# Editing a minibinder against a STAS/SEC14 domain-containing protein

The target is a STAS/SEC14 domain-containing protein from Microscillaceae.

Target sequence: MSITALTNTKVTEIYRSSYINADLITAEGIFIIESKGHCSSKDFRGLFQEVGQHAKKYQVDKWFLDLQTFSASPEDIDWVVEEWIPKITKAIGCKHHIAFTFPENVIYQFGFSRRLNKLFPSGCLHIMPISDKVHAVRWLQECDQ

Starting binder sequence: MEYYNALSKAEKNAVEASADYAIYLIFKRGYSKSAAKREAKRQMRKVAEELGFKGMRELNKGFDEFFEEELKKQ

Co-folded model of the target and the binder:
Amino acid sequence: MSITALTNTKVTEIYRSSYINADLITAEGIFIIESKGHCSSKDFRGLFQEVGQHAKKYQVDKWFLDLQTFSASPEDIDWVVEEWIPKITKAIGCKHHIAFTFPENVIYQFGFSRRLNKLFPSGCLHIMPISDKVHAVRWLQECDQ
Amino acid sequence: MEYYNALSKAEKNAVEASADYAIYLIFKRGYSKSAAKREAKRQMRKVAEELGFKGMRELNKGFDEFFEEELKKQ
């Protein structure tokens, strides 16, 4: 089911590659990131750079991450945590809601959560593991209410 | 913490994540300590193979050290 059918609203295509897509639901301020396989360093960092630029522009703080097939090098994950995240939180704040599907290997889920929780003050990051796209988007739409 | 401290950054990240998973298995899924460690190590080995880690013996020992310290905090 398409994101447009889920939200009954338009989405903006932010990034497209063979392995990762990013869309913005502009009326809702929600980023949707979908992994379609293993990603190269170019695709991974290109995605985050484009997403970061648009997140700053639209002040987006709601994210759905479909990570079921996500795979990236340790160096690329380090870059996100140590360089990209500090830059984006300086620009738009640290309070975020993240809905995500579990990675194929559960260890990546626990590793991602642990590293993110170390970067954010208590109460700034809200993570919800939701395997269904419809429920994930609905949760993000309702989190301010 | 001799073995844990000697691990690379990537290896430490995997150990830390795996220990968190083992703790989850104990307190949220009712696993015994030994069963949780066994399952967490099984998943950690898959990560080690995907990332090309060497020295699984050292990785497992680092896990044992880190996990015991984290368990004390519960």

Every structure and binding outcome here is predicted by computation, and none is measured.

## Binder helices 2 and 3

Q: What does Met44Leu do in the binder's helix 3?

A: Computed binding holds about level, and the parent sequence, the best design so far, stays as it is. Both hydrophobic side chains only graze target Ile107. Binder Asp20 stops packing against target Phe110, at no evident cost.

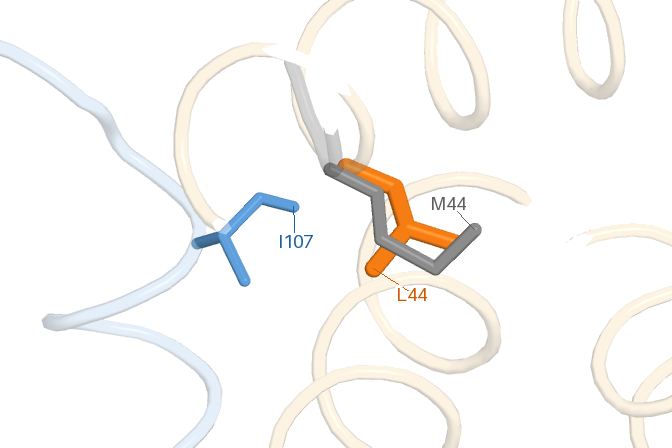
Met44Leu beside target Ile107, with the old side chain gray, the new one orange and the target blue. Throughout, dashed lines are the polar contacts of just the one model drawn; the text follows the consensus of the predictions, so the two can differ.

Q: How does Tyr21Ile fare in helix 2?

A: It is expected to reduce affinity and is dropped. The tyrosine lies against target Val106, Ile107 and Phe110, whereas the variant has no reliable bound position. Isoleucine may be too short to cover this hydrophobic patch.

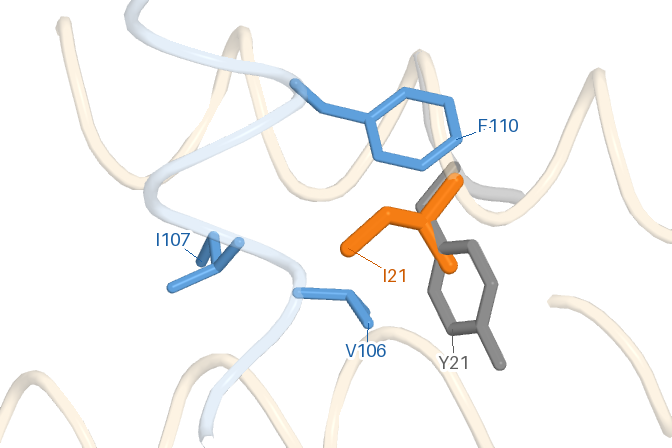
Tyr21Ile with target Val106, Ile107 and Phe110.

## Around the rim of the interface

Q: What about Ala14Ser + Arg38Ser + Glu49Lys, across helices 2 and 3?

A: This variant ranks higher and becomes the parent sequence. Binder position 14 brushes target Ile107 before and after, while positions 38 and 49 have no lasting contact. The contacts leave the gain unexplained.

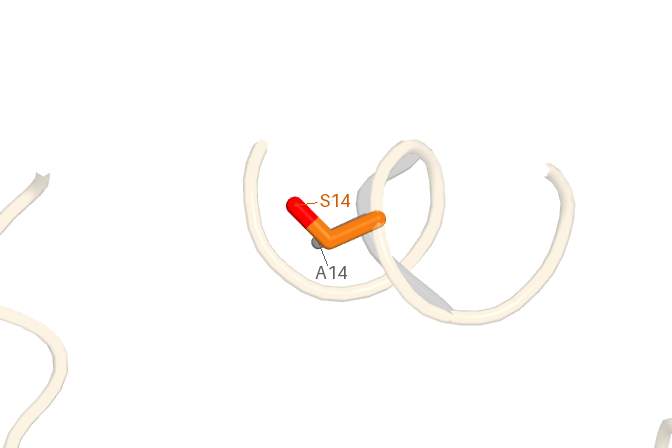
Ala14Ser, with no target residue near enough to draw.

Q: What follows from Lys28Asn in helix 2?

A: Computed binding goes down, so lysine stays. The edit removes a positive charge, but neither side chain steadily touches the target, and the cause is unclear.

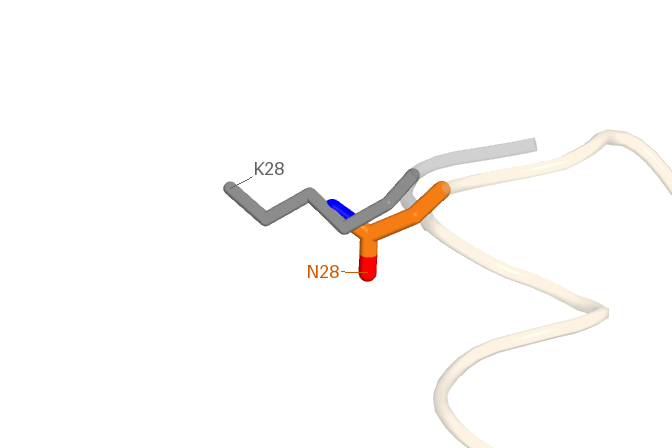
Lys28Asn, with no target residue in drawing range.

Q: How does Glu50Pro + Phe66Glu, in helices 3 and 4, compare?

A: It ranks far lower and is discarded. Binder Glu50 loses its hydrogen bond to target Tyr108, and position 66 no longer rests on target Arg114. Binder Asn13 and Ala17 lose their packing against target Arg115 and Ile107, respectively, though binder Gln43 picks up target Val106. Proline may also distort helix 3, but neither edit is tested alone.

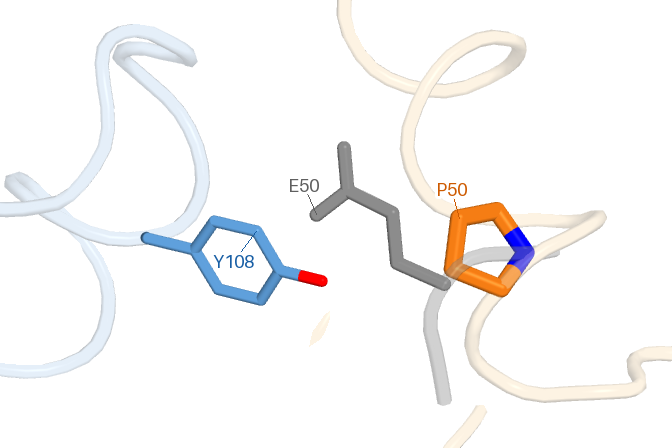
Glu50Pro beside target Tyr108.

Q: What happens with Lys9Glu + Phe66Ala, in helices 2 and 4?

A: The pair is expected to enhance affinity and is carried forward. Binder Lys9 forms salt bridges with target Asp78 and Glu82 but sits near the like-charged Arg115, while binder Phe66 leans on target Arg114. Neither replacement keeps a steady contact.

Elsewhere, binder Tyr24 gains packing with target Ile130, binder Arg29 meets target His135, and binder Lys28 forms a salt bridge with target Glu142. In exchange, binder Asn13 leaves target Arg115, binder Glu16 loses its bridge to target Lys118, and binder Gln43 loses a backbone hydrogen bond to target Asn105. The new contacts or relief of repulsion may account for the gain, which cannot be assigned to either edit.

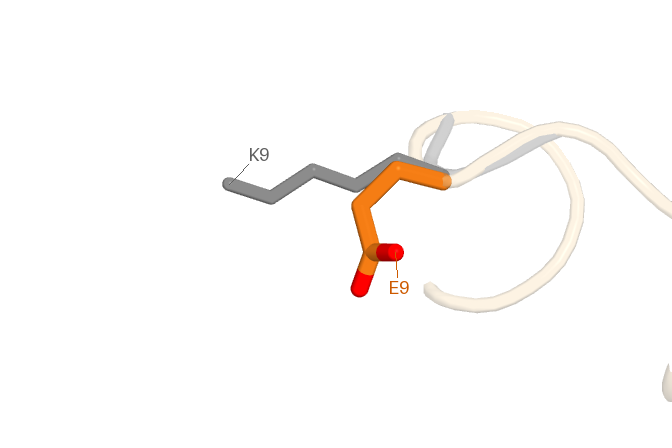
Lys9Glu, with the old binder overlaid on the new pose and no target residue near enough to draw.

## Facing the target from Asn105 to Arg114

Q: Where does Ala17Val + Leu51Phe, in helices 2 and 3, rank?

A: Far below the parent sequence, which is retained. Binder Ala17 nestles against target Phe110, and binder Leu51 skims target Tyr108. With both enlarged, the binder cannot be placed confidently, perhaps because of crowding.

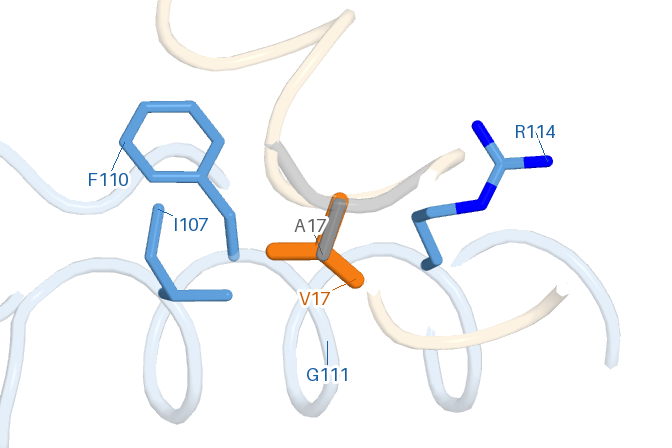
Ala17Val overlaid on the parent pose, with target Ile107, Phe110, Gly111 and Arg114.

Q: What does Ser18Ala + Gln43Arg do to the same two helices?

A: Computed binding goes down sharply, and the edits are dropped. In the parent sequence, Ser18 grazes target Ile107, while Gln43 hydrogen-bonds to target Asn105 and lies against Val106 and Ile107. The variant gives no dependable complex. A long, charged arginine may suit that partly hydrophobic spot poorly, though the serine edit could contribute.

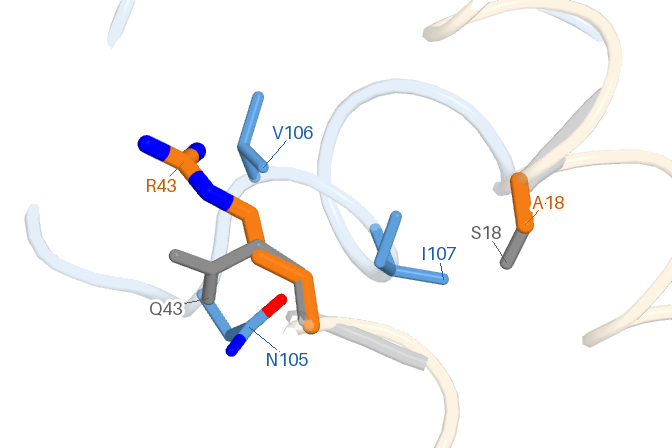
Ser18Ala + Gln43Arg overlaid on the parent pose, with target Asn105, Val106 and Ile107.

Q: And Ala17Met + Arg29Val + Leu51Phe?

A: This set is expected to reduce affinity greatly and is not kept. It alters the binder residues next to target Phe110, His135 and Tyr108, respectively, and no convincing pose remains. Methionine may crowd the target helix, but the three effects cannot be separated.

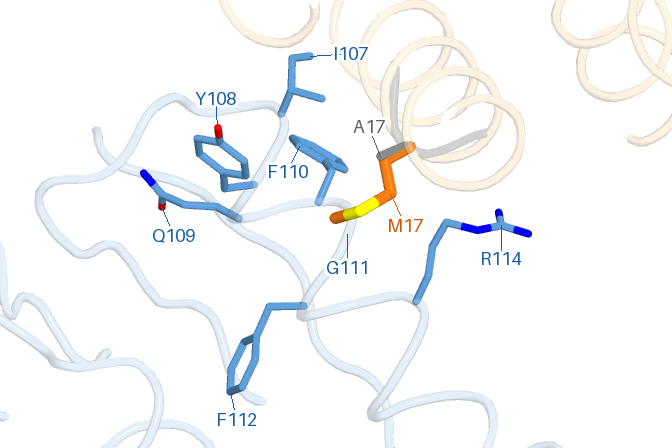
Ala17Met overlaid on the parent pose, with target residues including Ile107, Phe110, Gly111 and Arg114.

Q: What comes of Ala17Gly + Gln43Lys?

A: The variant ranks much lower and is set aside. Glycine removes the methyl group that meets target Phe110, lysine replaces the amide that bonds to target Asn105, and the binder's placement becomes uncertain. Either change could matter, as could glycine's tendency to loosen helices.

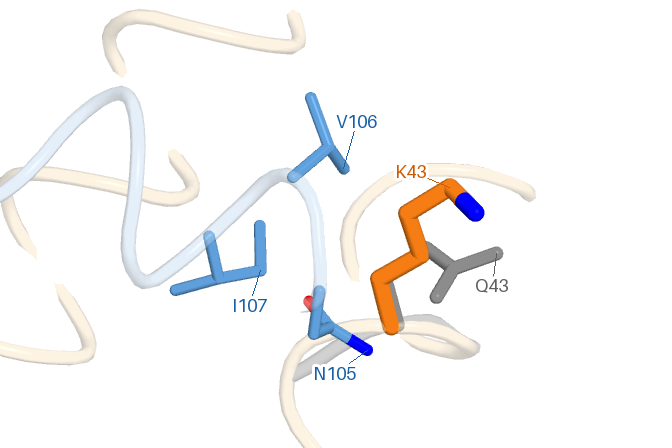
Gln43Lys overlaid on the parent pose, with target Asn105, Val106 and Ile107.

Q: How does Glu16Lys + Gln43His turn out?

A: Computed binding goes far down, leaving the parent sequence in place. Binder Glu16, in helix 2, forms a salt bridge with target Arg114, which lysine would probably repel. Histidine may also miss glutamine's hydrogen bond to target Asn105. There is no trustworthy pose in which to check either idea.

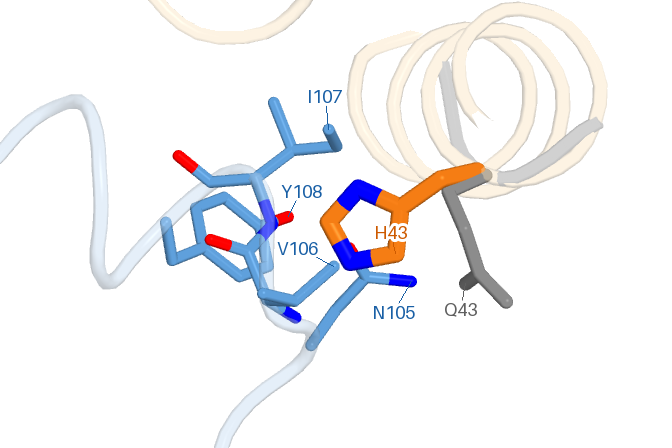
Gln43His overlaid on the parent pose, with target Asn105, Val106, Ile107 and Tyr108.

Q: What is the effect of Asp20Glu in helix 2?

A: It ranks lower, so aspartate stays. Both acids pack against target Phe110 and Arg114 and form a salt bridge with the latter, so the contacts do not explain the difference. The longer chain may be more costly to hold in place.

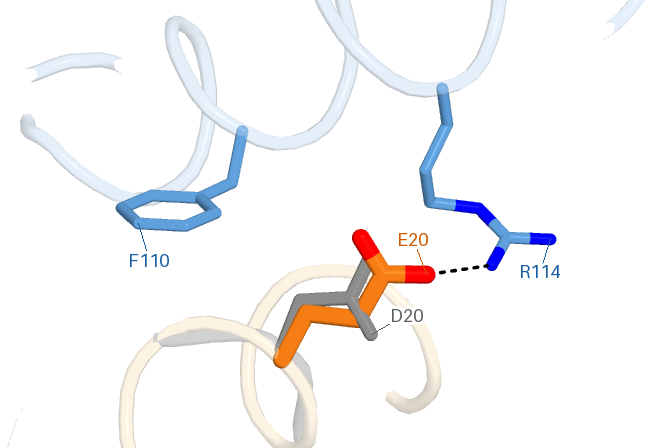
Asp20Glu with target Phe110 and Arg114.

## Along binder helix 2

Q: What does Lys28Asn do in the current parent sequence?

A: This time computed binding goes up, and the edit is adopted. Binder Lys28 now lies against target Trp139 and pairs with Glu142, whereas asparagine only brushes target His135 and Trp139. Losing those contacts does not explain a gain. Since the same edit ranks lower before Lys9Glu + Phe66Ala, its effect appears to depend on the rest of the binder.

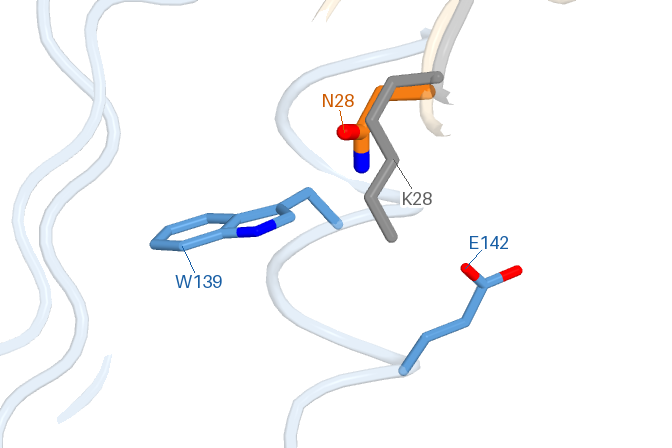
Lys28Asn with target Trp139 and Glu142.

Q: How does Ala17Leu + Asn28His fare?

A: It is expected to reduce affinity steeply and is rejected. Larger side chains replace the binder's alanine at target Phe110 and its asparagine near target His135 and Trp139, and no reliable complex emerges. This pair alone cannot show which edit matters.

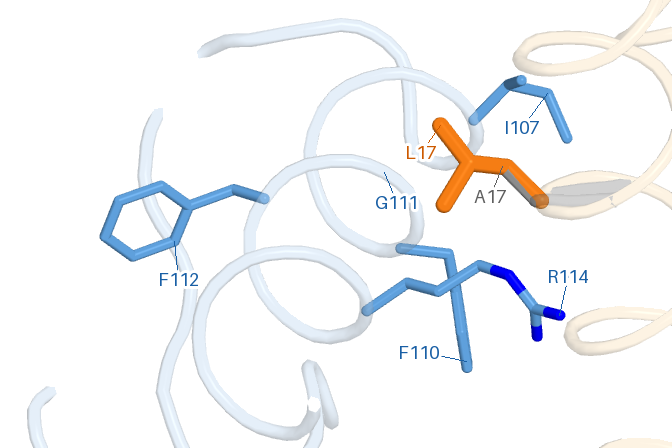
Ala17Leu from the paired variant, overlaid on the parent pose with target Ile107, Phe110, Gly111, Phe112 and Arg114.

Q: What about Ala17Leu by itself?

A: It too ranks far lower and is dropped. Leucine alone is enough to leave the pose unresolved. Alanine's methyl group probably fits closely against target Phe110, a reading consistent with the valine, methionine and glycine variants.

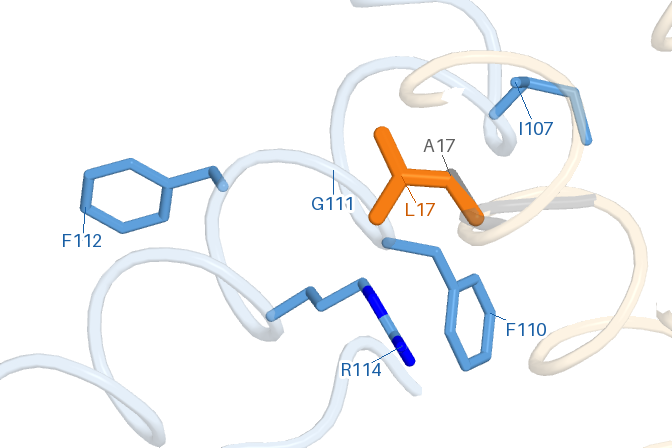
Ala17Leu alone, overlaid on the parent pose with target Ile107, Phe110, Gly111, Phe112 and Arg114.

## Around target Tyr108 and out to binder helix 4

Q: What results from Glu16Ala + Ala40Gly + Leu51Tyr?

A: Computed binding goes down heavily, and none of the edits is kept. Binder Glu16 bridges to target Arg114 and, in this parent sequence, Lys118, which alanine cannot do. In helix 3, binder Ala40 and Leu51 only skim target Ile107 and Tyr108, respectively. The variant has no clear bound position, and lost charge pairing is one possible cause.

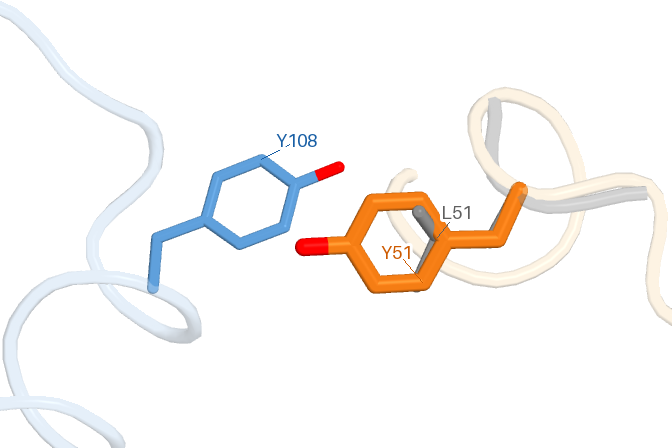
Leu51Tyr overlaid on the parent pose, beside target Tyr108.

Q: Where does Tyr24Trp + Arg29Lys + Val47Tyr, in helices 2 and 3, land?

A: It ranks far lower and is discarded. Each binder position keeps its target partners: 24 has Phe110, Met128 and Ile130, 29 has His135, and 47 has Asn105, Ile107 and Tyr108. However, the hydrogen bonds from binder Gln43 to target Asn105 and from binder Glu50 to target Tyr108 disappear. Added bulk may push these polar pairs out of alignment.

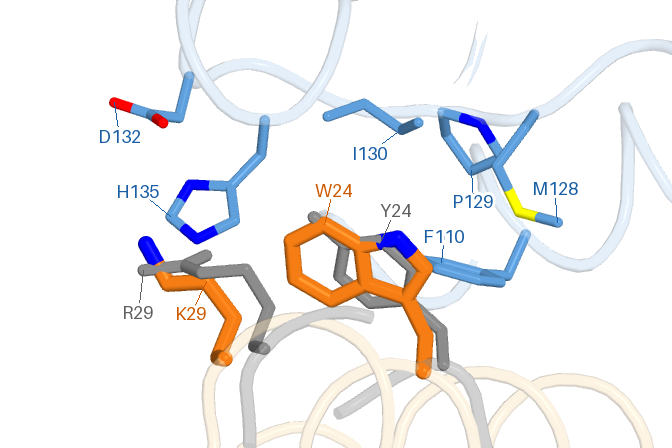
Tyr24Trp + Arg29Lys with target residues including Phe110, Met128, Ile130 and His135.

Q: What does Arg57Lys do in helix 4?

A: Computed binding is essentially unchanged, and the parent sequence stands. Both side chains are positive, and neither has a lasting target contact.

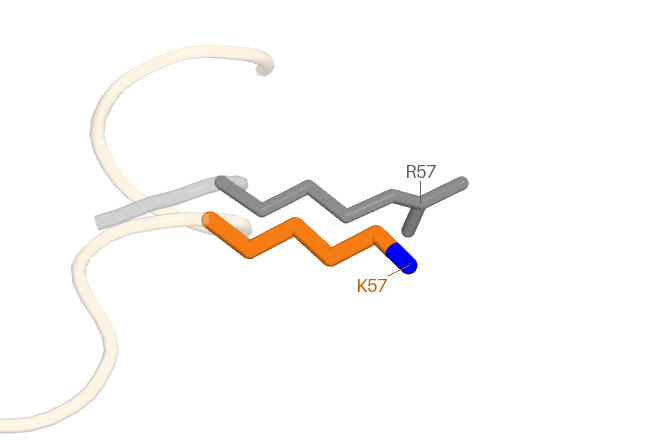
Arg57Lys, with no target residue close enough to show.

## The interface as a whole

The best design carries Lys9Glu + Ala14Ser + Lys28Asn + Arg38Ser + Glu49Lys + Phe66Ala. It ranks far higher than the start, and its interface is predicted with confidence.

Final binder sequence: MEYYNALSEAEKNSVEASADYAIYLIFNRGYSKSAAKSEAKRQMRKVAKELGFKGMRELNKGFDEAFEEELKKQ

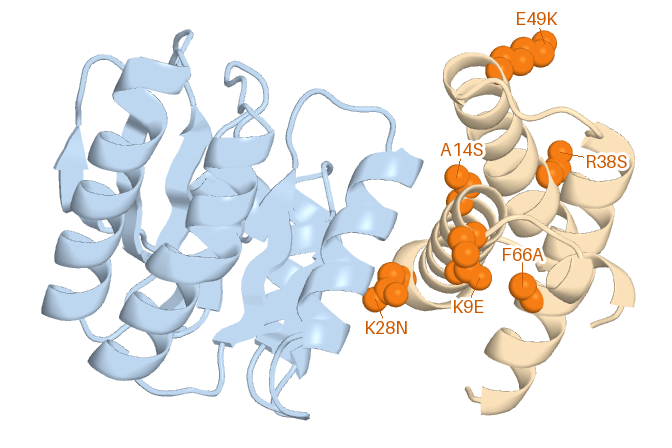
The final complex, with the target pale blue, the binder pale orange and side chains that differ from the start as orange spheres.

The predictions favor a closely fitted hydrophobic core. On binder helix 2, that means a small Ala17 against target Phe110, an aromatic Tyr21 over target Val106, Ile107 and Phe110, and Tyr24 spanning target Phe110, Met128 and Ile130. Helix 3 adds a compact Val47 against target Asn105, Ile107 and Tyr108.

Around that core, they favor acidic binder residues facing the target's positive charges: Glu16 for target Arg114 and Lys118, and the short Asp20 for target Arg114. The binder's neutral Gln43 and acidic Glu50 supply hydrogen bonds to target Asn105 and Tyr108, respectively, while binder Arg29 rests on target His135.

Single edits argue against leucine at binder position 17, isoleucine at 21 and glutamate at 20. Combined edits suggest, less firmly, avoiding other replacements of Ala17, changes to Glu16 or Gln43, proline at 50, and added bulk at 24, 47 or 51. The predicted gains all come from edits outside the core, where the same change can help or hurt depending on the parent sequence.